Engineer: The target is an Immunity protein 30 domain-containing protein from the Terrabacteria group, possibly just one domain of it, and the binder is a 72-residue minibinder.

Target sequence: MSLLIEAMSKMLRIEDEGQRTEAEHYFIEILTFSTFDEIVAMLDKGLTEDWLGLPVWARNQAFRLACLLAPKNSQIRRRAAADLRCFGPDWDGEVQRLEEEAQELEKINQSQSLYQVR

Starting binder: GKKVRVTATPEFKFDPSAIGSPTGGRVIDKTTFHVTEEESGETTNVIVKSDDVKLILKAKKEAFRIAREIAQ

This is the structural model for those sequences.
Amino acid sequence: MSLLIEAMSKMLRIEDEGQRTEAEHYFIEILTFSTFDEIVAMLDKGLTEDWLGLPVWARNQAFRLACLLAPKNSQIRRRAAADLRCFGPDWDGEVQRLEEEAQELEKINQSQSLYQVR
Amino acid sequence: GKKVRVTATPEFKFDPSAIGSPTGGRVIDKTTFHVTEEESGETTNVIVKSDDVKLILKAKKEAFRIAREIAQ
């Protein structure tokens, strides 16, 4: 279990307001130092434990960091766009930007596949 | 070489007008990266006053650059 997933779990369990604030700050610190793979593993775990789901602000920060850390990953961009769609049409511009980036990356991958068939 | 540790202190502010947004009303006001030489306790700070993750990661890279220079 990664340090990031442990920090997430602690943050979600704590009910005391002062201790929760401290746990939230620690979570953001660890998230900021996490690798792409660690962030994705945390996001995947949050999905499998629906009733312990990541708060909106934490999920948003995690997706923003993951996209930046993996500039060639189309799938993480499509996941981020899907998450943003839940916030209504004011965010459609950012959703479209992410989907366009993903599409461009996928076109590059398709071109590489055609070369490999040769 | 010297042992150097990089830590970070985020600071949030709550914006109730943004509760329905992807931030959930929680806006990062500032992040302070602390570069601490463990033996001396001397600390150098790299501060970013933005919620833009590009700027936050740029500040993180600067903090690690400073850490590497100290550790030499």

What is the site like?

Analyst: It is helical. The target offers aromatic residues such as Phe33, Trp57, Phe87 and Trp91, the leucines Leu65, Leu68 and Leu69, and charged residues including Glu24, Glu29 and Arg64. The binder meets it with two strands, loops and a helix. All the structures and effects on binding are computational predictions, not measurements.

Engineer: What does K54E, in the binder's helix, do?

Analyst: It is predicted to be neutral. Lys54 only grazes the target's Leu68, and glutamate lies more closely against it. Reversing the charge seems to matter little here, and the starting design stays.

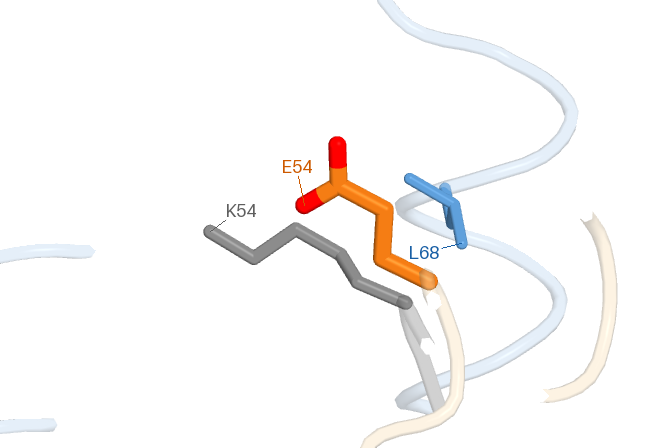
K54E beside the target's Leu68, with the old side chain gray, the new one orange and target residues blue. Dashes in these pictures mark polar contacts in a single prediction; the discussion ignores those that don't recur across predictions.

Engineer: And R26K, in the second strand?

Analyst: The modelled interface improves, making this mutant the best design so far. Like arginine, lysine forms a salt bridge with the target's Glu24 and rests against its Trp57. Both offer a positive tip on a long aliphatic stem, and the unchanged contacts don't explain the gain.

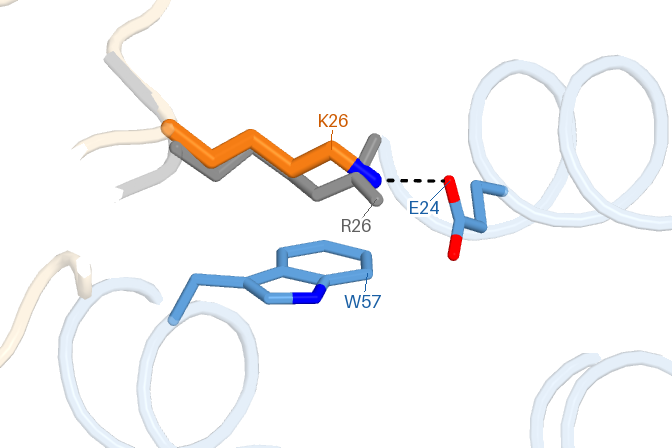
R26K with the target's Glu24 and Trp57.

Engineer: How about T7S, in the first strand?

Analyst: Predicted binding is about the same, so it isn't kept. Threonine and serine both just brush the target's Glu29 and Phe33, suggesting that threonine's methyl group contributes little.

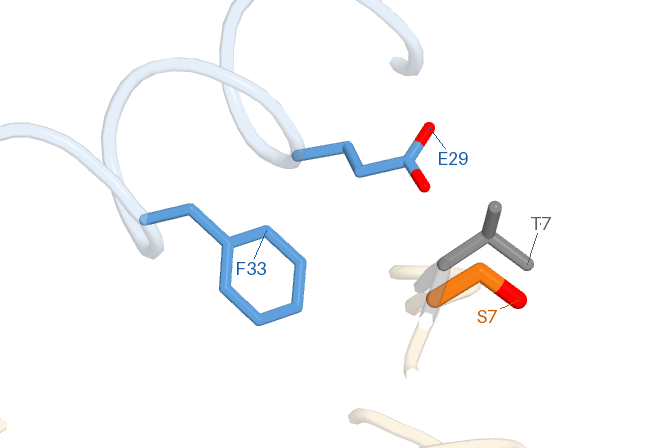
T7S with the target's Glu29 and Phe33.

Engineer: What about D52Q/K60R, in a loop and the helix?

Analyst: The pair is predicted to be strongly deleterious and is dropped. The binder's Asp52 has little contact with the target's Arg64, while its Lys60 hydrogen-bonds to the backbone of the target's Thr32 and lies against Thr32 and Phe33. Arginine's broader tip might fit poorly there, but the mutant can't be placed reliably, so its contacts are unknown and either substitution could be responsible.

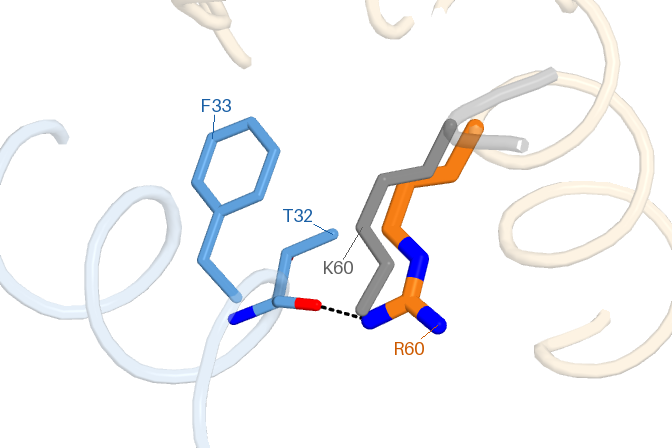
K60R with the target's Thr32 and Phe33.

Engineer: What happens with A8S/I28L, one in each strand?

Analyst: This mutant is a far poorer predicted binder and is discarded. Ser8 keeps alanine's backbone hydrogen bond to the target's Glu29 and its contact with the target's Phe33. The binder's Ile28 skims the target's Ile28 and Gln61, and leucine skims only Gln61. Such small changes don't explain the loss, though a hydroxyl may suit the aromatic neighbor poorly, and leucine favors strands less than isoleucine does.

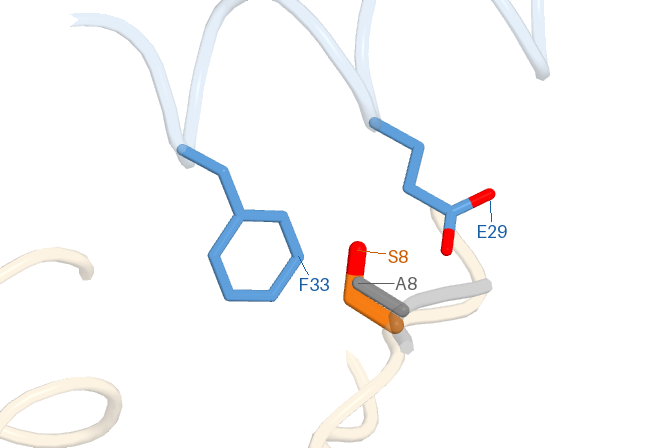
A8S with the target's Glu29 and Phe33.

Engineer: And A8L/G20N, in the first strand and a loop?

Analyst: Together they are predicted to boost binding, and both enter the best design so far. Leu8 keeps the backbone hydrogen bond and extends alanine's packing from the target's Phe33 to its Glu29 and Thr32. The binder's Ile28 also settles against the target's Ile28. Gly20 grazes the target's Trp91, and asparagine grazes Phe87 too. Leucine's extra nonpolar surface is a plausible cause, but the pair doesn't isolate it.

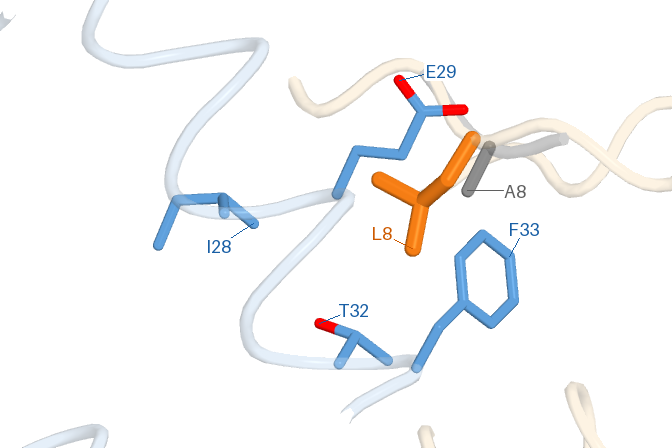
A8L with the target's Ile28, Glu29, Thr32 and Phe33.

Engineer: What does T23E do in that loop?

Analyst: The modelled interface deteriorates, so Thr23 stays. Threonine lightly touches the target's Val56, Trp57 and Asn60. Glutamate leans on Trp57, but the binder's Ser21 loses the target's Trp91, and its Pro22 loses the target's Asn60 and Leu84. The new contact seems to come at the cost of the loop's fit.

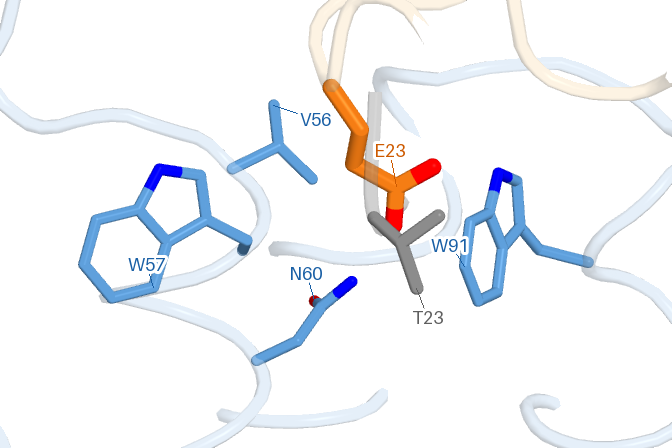
T23E with the target's Val56, Trp57, Asn60 and Trp91, the old binder overlaid on the new pose.

Engineer: How does D51Y/K60V, in a loop and the helix, fare?

Analyst: It is predicted to bind much worse and is set aside. Asp51 has a backbone hydrogen bond with the target's Arg64, whereas tyrosine merely brushes the target's Gln61. Val60 still meets the target's Phe33, but its short nonpolar side chain cannot make lysine's hydrogen bond to the target's Thr32. The binder's Leu8 gains the target's Ile28, apparently too little to offset the lost polar anchors.

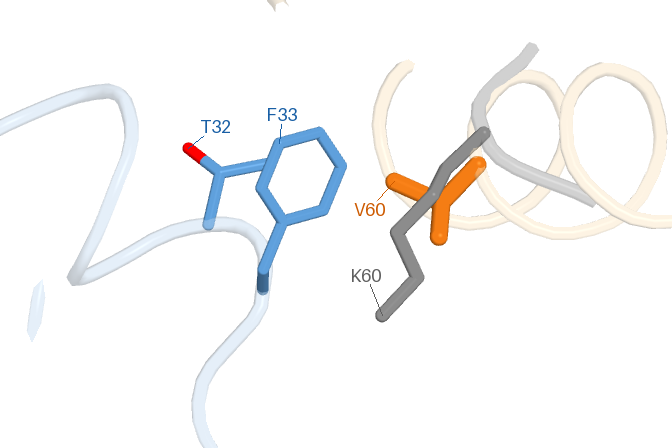
K60V with the target's Thr32 and Phe33.

Engineer: What about V53A/L57Y, both in the helix?

Analyst: They are predicted to diminish binding sharply, and neither is kept. Val53 covers the target's Arg64, Leu65 and Leu68, while alanine reaches only Arg64. Leu57 sits against the target's Leu65, Leu68 and Leu69, and tyrosine gives up Leu65. The target's Ile28 gains the binder's Leu8 but loses the binder's Phe12 and Ile28. The leucine patch probably prefers medium aliphatic partners, though the two effects can't be separated.

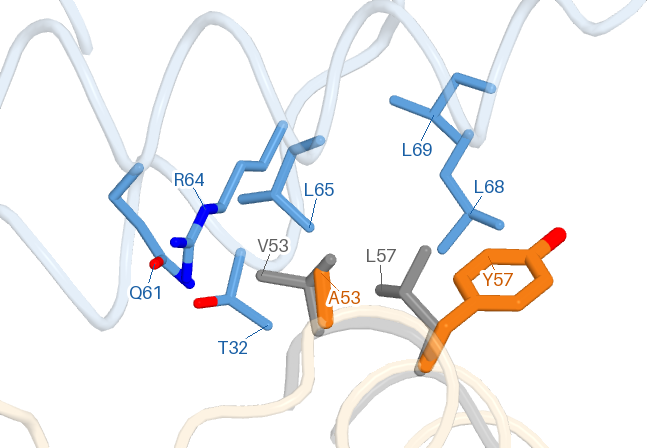
V53A and L57Y with the target's Thr32, Gln61, Arg64, Leu65, Leu68 and Leu69.

Engineer: And the loop pair T23I/G24I?

Analyst: The result is a poorer predicted binder, which isn't retained. Ile23 loses threonine's light contacts, while Ile24 presses on the target's Val56, which glycine only skims. As with T23E, the binder's Ser21 parts from the target's Trp91, and its Pro22 from the target's Asn60 and Leu84. Larger side chains may reshape the loop.

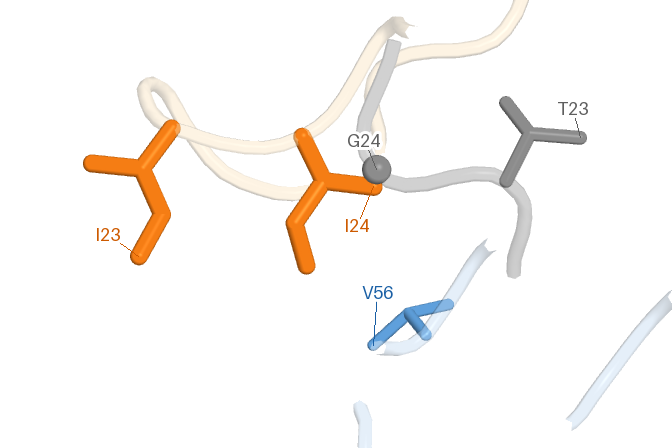
T23I and G24I with the target's Val56, the old binder overlaid on the new pose.

Engineer: What comes of T7S/D51S, in the first strand and a loop?

Analyst: The pair is predicted to be beneficial and gives the best design so far. Ser7 brushes the target's Glu29 and Phe33 as threonine does, and Ser51 preserves aspartate's backbone hydrogen bond to the target's Arg64. T7S alone is neutral in an earlier design, which points tentatively to D51S, but the contacts don't reveal why.

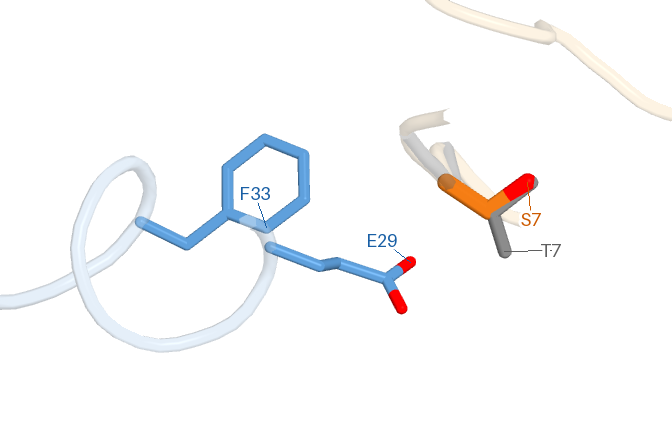
T7S with the target's Glu29 and Phe33.

Engineer: How about P22W/K54Y, in a loop and the helix?

Analyst: This mutant is predicted to bind worse and is dropped. Pro22 nestles among the target's Asn60, Leu84, Phe87 and Trp91, and tryptophan trades them all for Val56. Lys54 by now rests on the target's Leu68, which tyrosine hardly reaches, and the binder's Leu57 loses the target's Leu69. Proline's compact ring probably fits where tryptophan cannot, though both substitutions cost contacts.

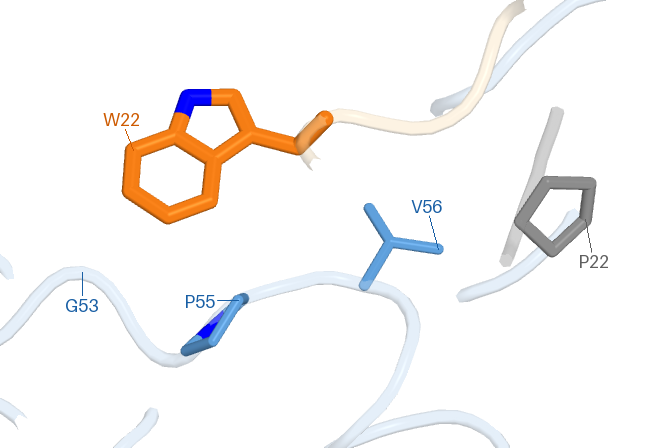
P22W with the target's Gly53, Pro55 and Val56, the old binder overlaid on the new pose.

Engineer: And N20G/K49E, both in loops?

Analyst: The modelled interface is essentially unchanged, so Asn20 and Lys49 stay. Asparagine and glycine at 20 both graze the target's Phe87, and neither residue at 49 makes lasting contact. This suggests that Leu8 accounts for the earlier gain from A8L/G20N, although K49E keeps this from being a clean comparison.

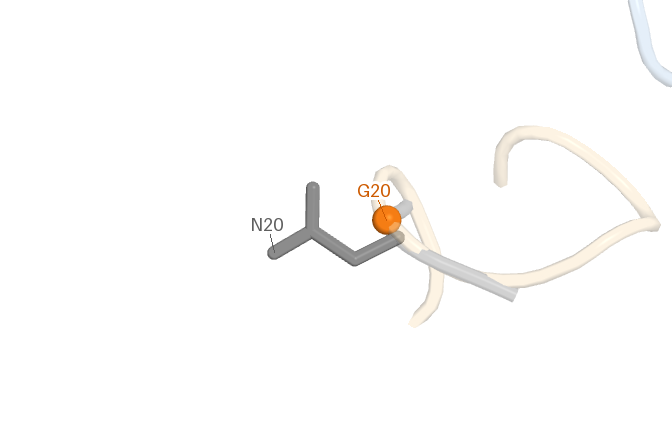
N20G, with no target residue close enough to be drawn.

Engineer: What does the loop substitution G24Y do?

Analyst: It is predicted to be deleterious, and glycine stays. Gly24 skims the target's Val56, but tyrosine finds no steady partner. The binder's Pro22 also loses the target's Leu84, and its Lys26 loses the target's Trp57. As T23I/G24I also hints, the loop may need glycine's small size or backbone freedom.

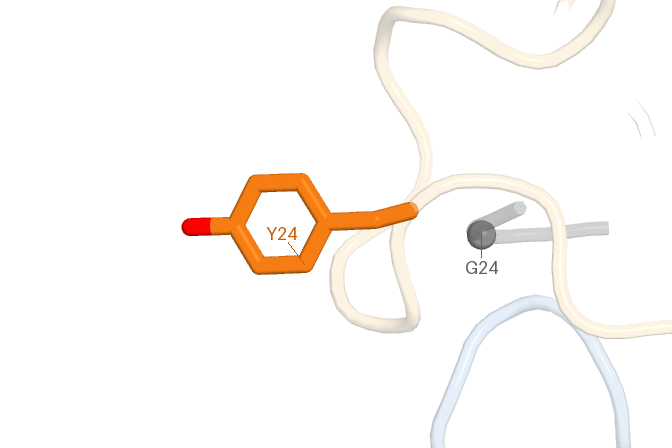
G24Y, the old binder overlaid on the new pose, with no target residue close enough to be drawn.

Engineer: What about P22I/K60Q, in that loop and the helix?

Analyst: Predicted binding falls steeply, and the mutant is discarded. It removes both the proline that meets the target's Asn60, Leu84, Phe87 and Trp91 and the lysine that bonds to the target's Thr32. Isoleucine lacks proline's backbone constraint, and glutamine is shorter than lysine and uncharged. With no trustworthy bound structure, however, the new contacts and the cause remain uncertain.

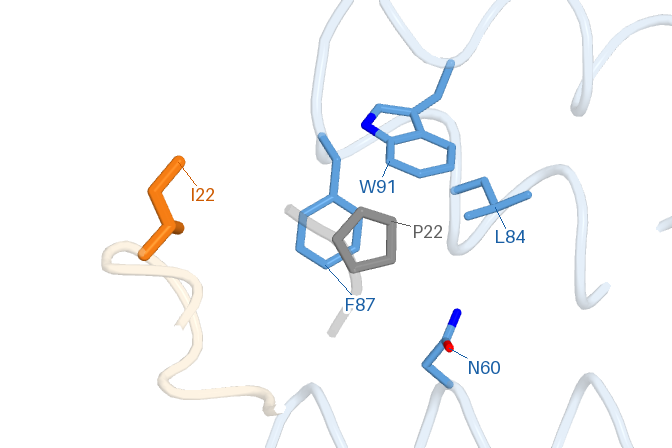
P22I with the target's Asn60, Leu84, Phe87 and Trp91, the mutant overlaid on the earlier design's pose.

Engineer: And S7K, in the first strand?

Analyst: It is predicted to be neutral, so Ser7 remains. Lysine, like serine, makes only glancing contact with the target's Glu29 and Phe33, and forms no salt bridge. The position appears tolerant.

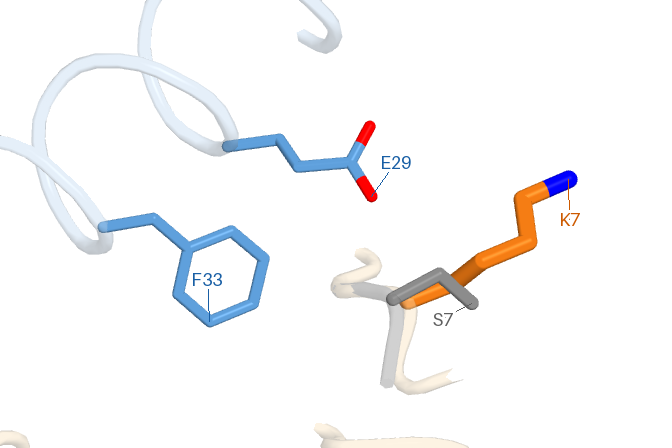
S7K with the target's Glu29 and Phe33.

Engineer: How does the loop pair S21W/P22F fare?

Analyst: The modelled interface deteriorates severely, and neither is kept. Ser21 rests on the target's Trp91, whereas tryptophan only brushes the target's Val56. Phe22 meets Val56 and retains Phe87, but loses proline's contacts with the target's Asn60, Leu84 and Trp91. Together the large rings seem too bulky for this aromatic patch.

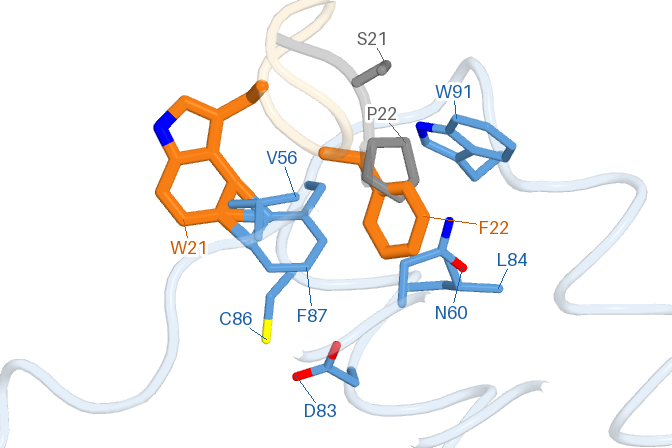
S21W and P22F with the target's Val56, Asn60, Asp83, Leu84, Cys86, Phe87 and Trp91.

Engineer: Which design is best overall?

Analyst: The one carrying T7S/A8L/G20N/R26K/D51S. It is a far better predicted binder than the start, and its interface is modelled with confidence.

Final binder: GKKVRVSLTPEFKFDPSAINSPTGGKVIDKTTFHVTEEESGETTNVIVKSSDVKLILKAKKEAFRIAREIAQ

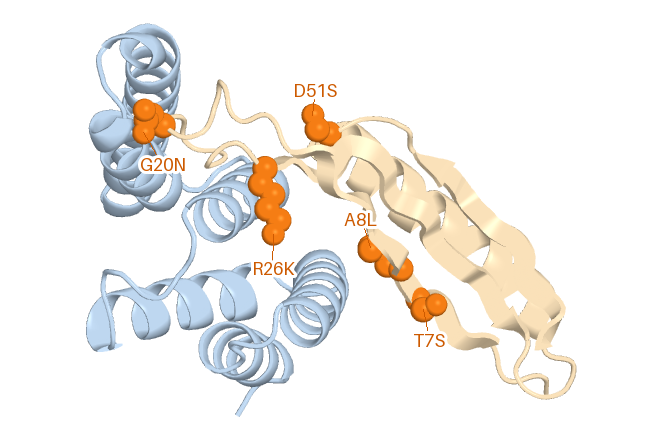
The whole final complex, with the target pale blue, the binder pale orange and side chains that differ from the start as orange spheres.

Engineer: So what does this target want from a binder?

Analyst: The predictions favor nonpolar packing supported by polar anchors. Around the target's Thr32 and Phe33, they favor leucine at binder position 8, backbone-bonded to the target's Glu29, and lysine at 60, bonded to the Thr32 backbone. The target's leucine patch seems to suit the aliphatic Val53 and Leu57. Binder position 26 does best with lysine, facing the target's Glu24 and Trp57, and position 51 with serine, which keeps the backbone bond to the target's Arg64. The binder's Val6, Pro10, Phe12, Phe33 and Phe64 add nonpolar contacts, though alternatives there are untested.

Near the target's Phe87 and Trp91, the predictions favor a compact loop of Ser21, Pro22, Thr23 and Gly24. They argue against enlarging those residues, replacing Lys60, or combining a smaller residue at 53 with an aromatic one at 57, although much of that evidence comes from paired substitutions. Binder positions 7, 20 and 49 look more forgiving.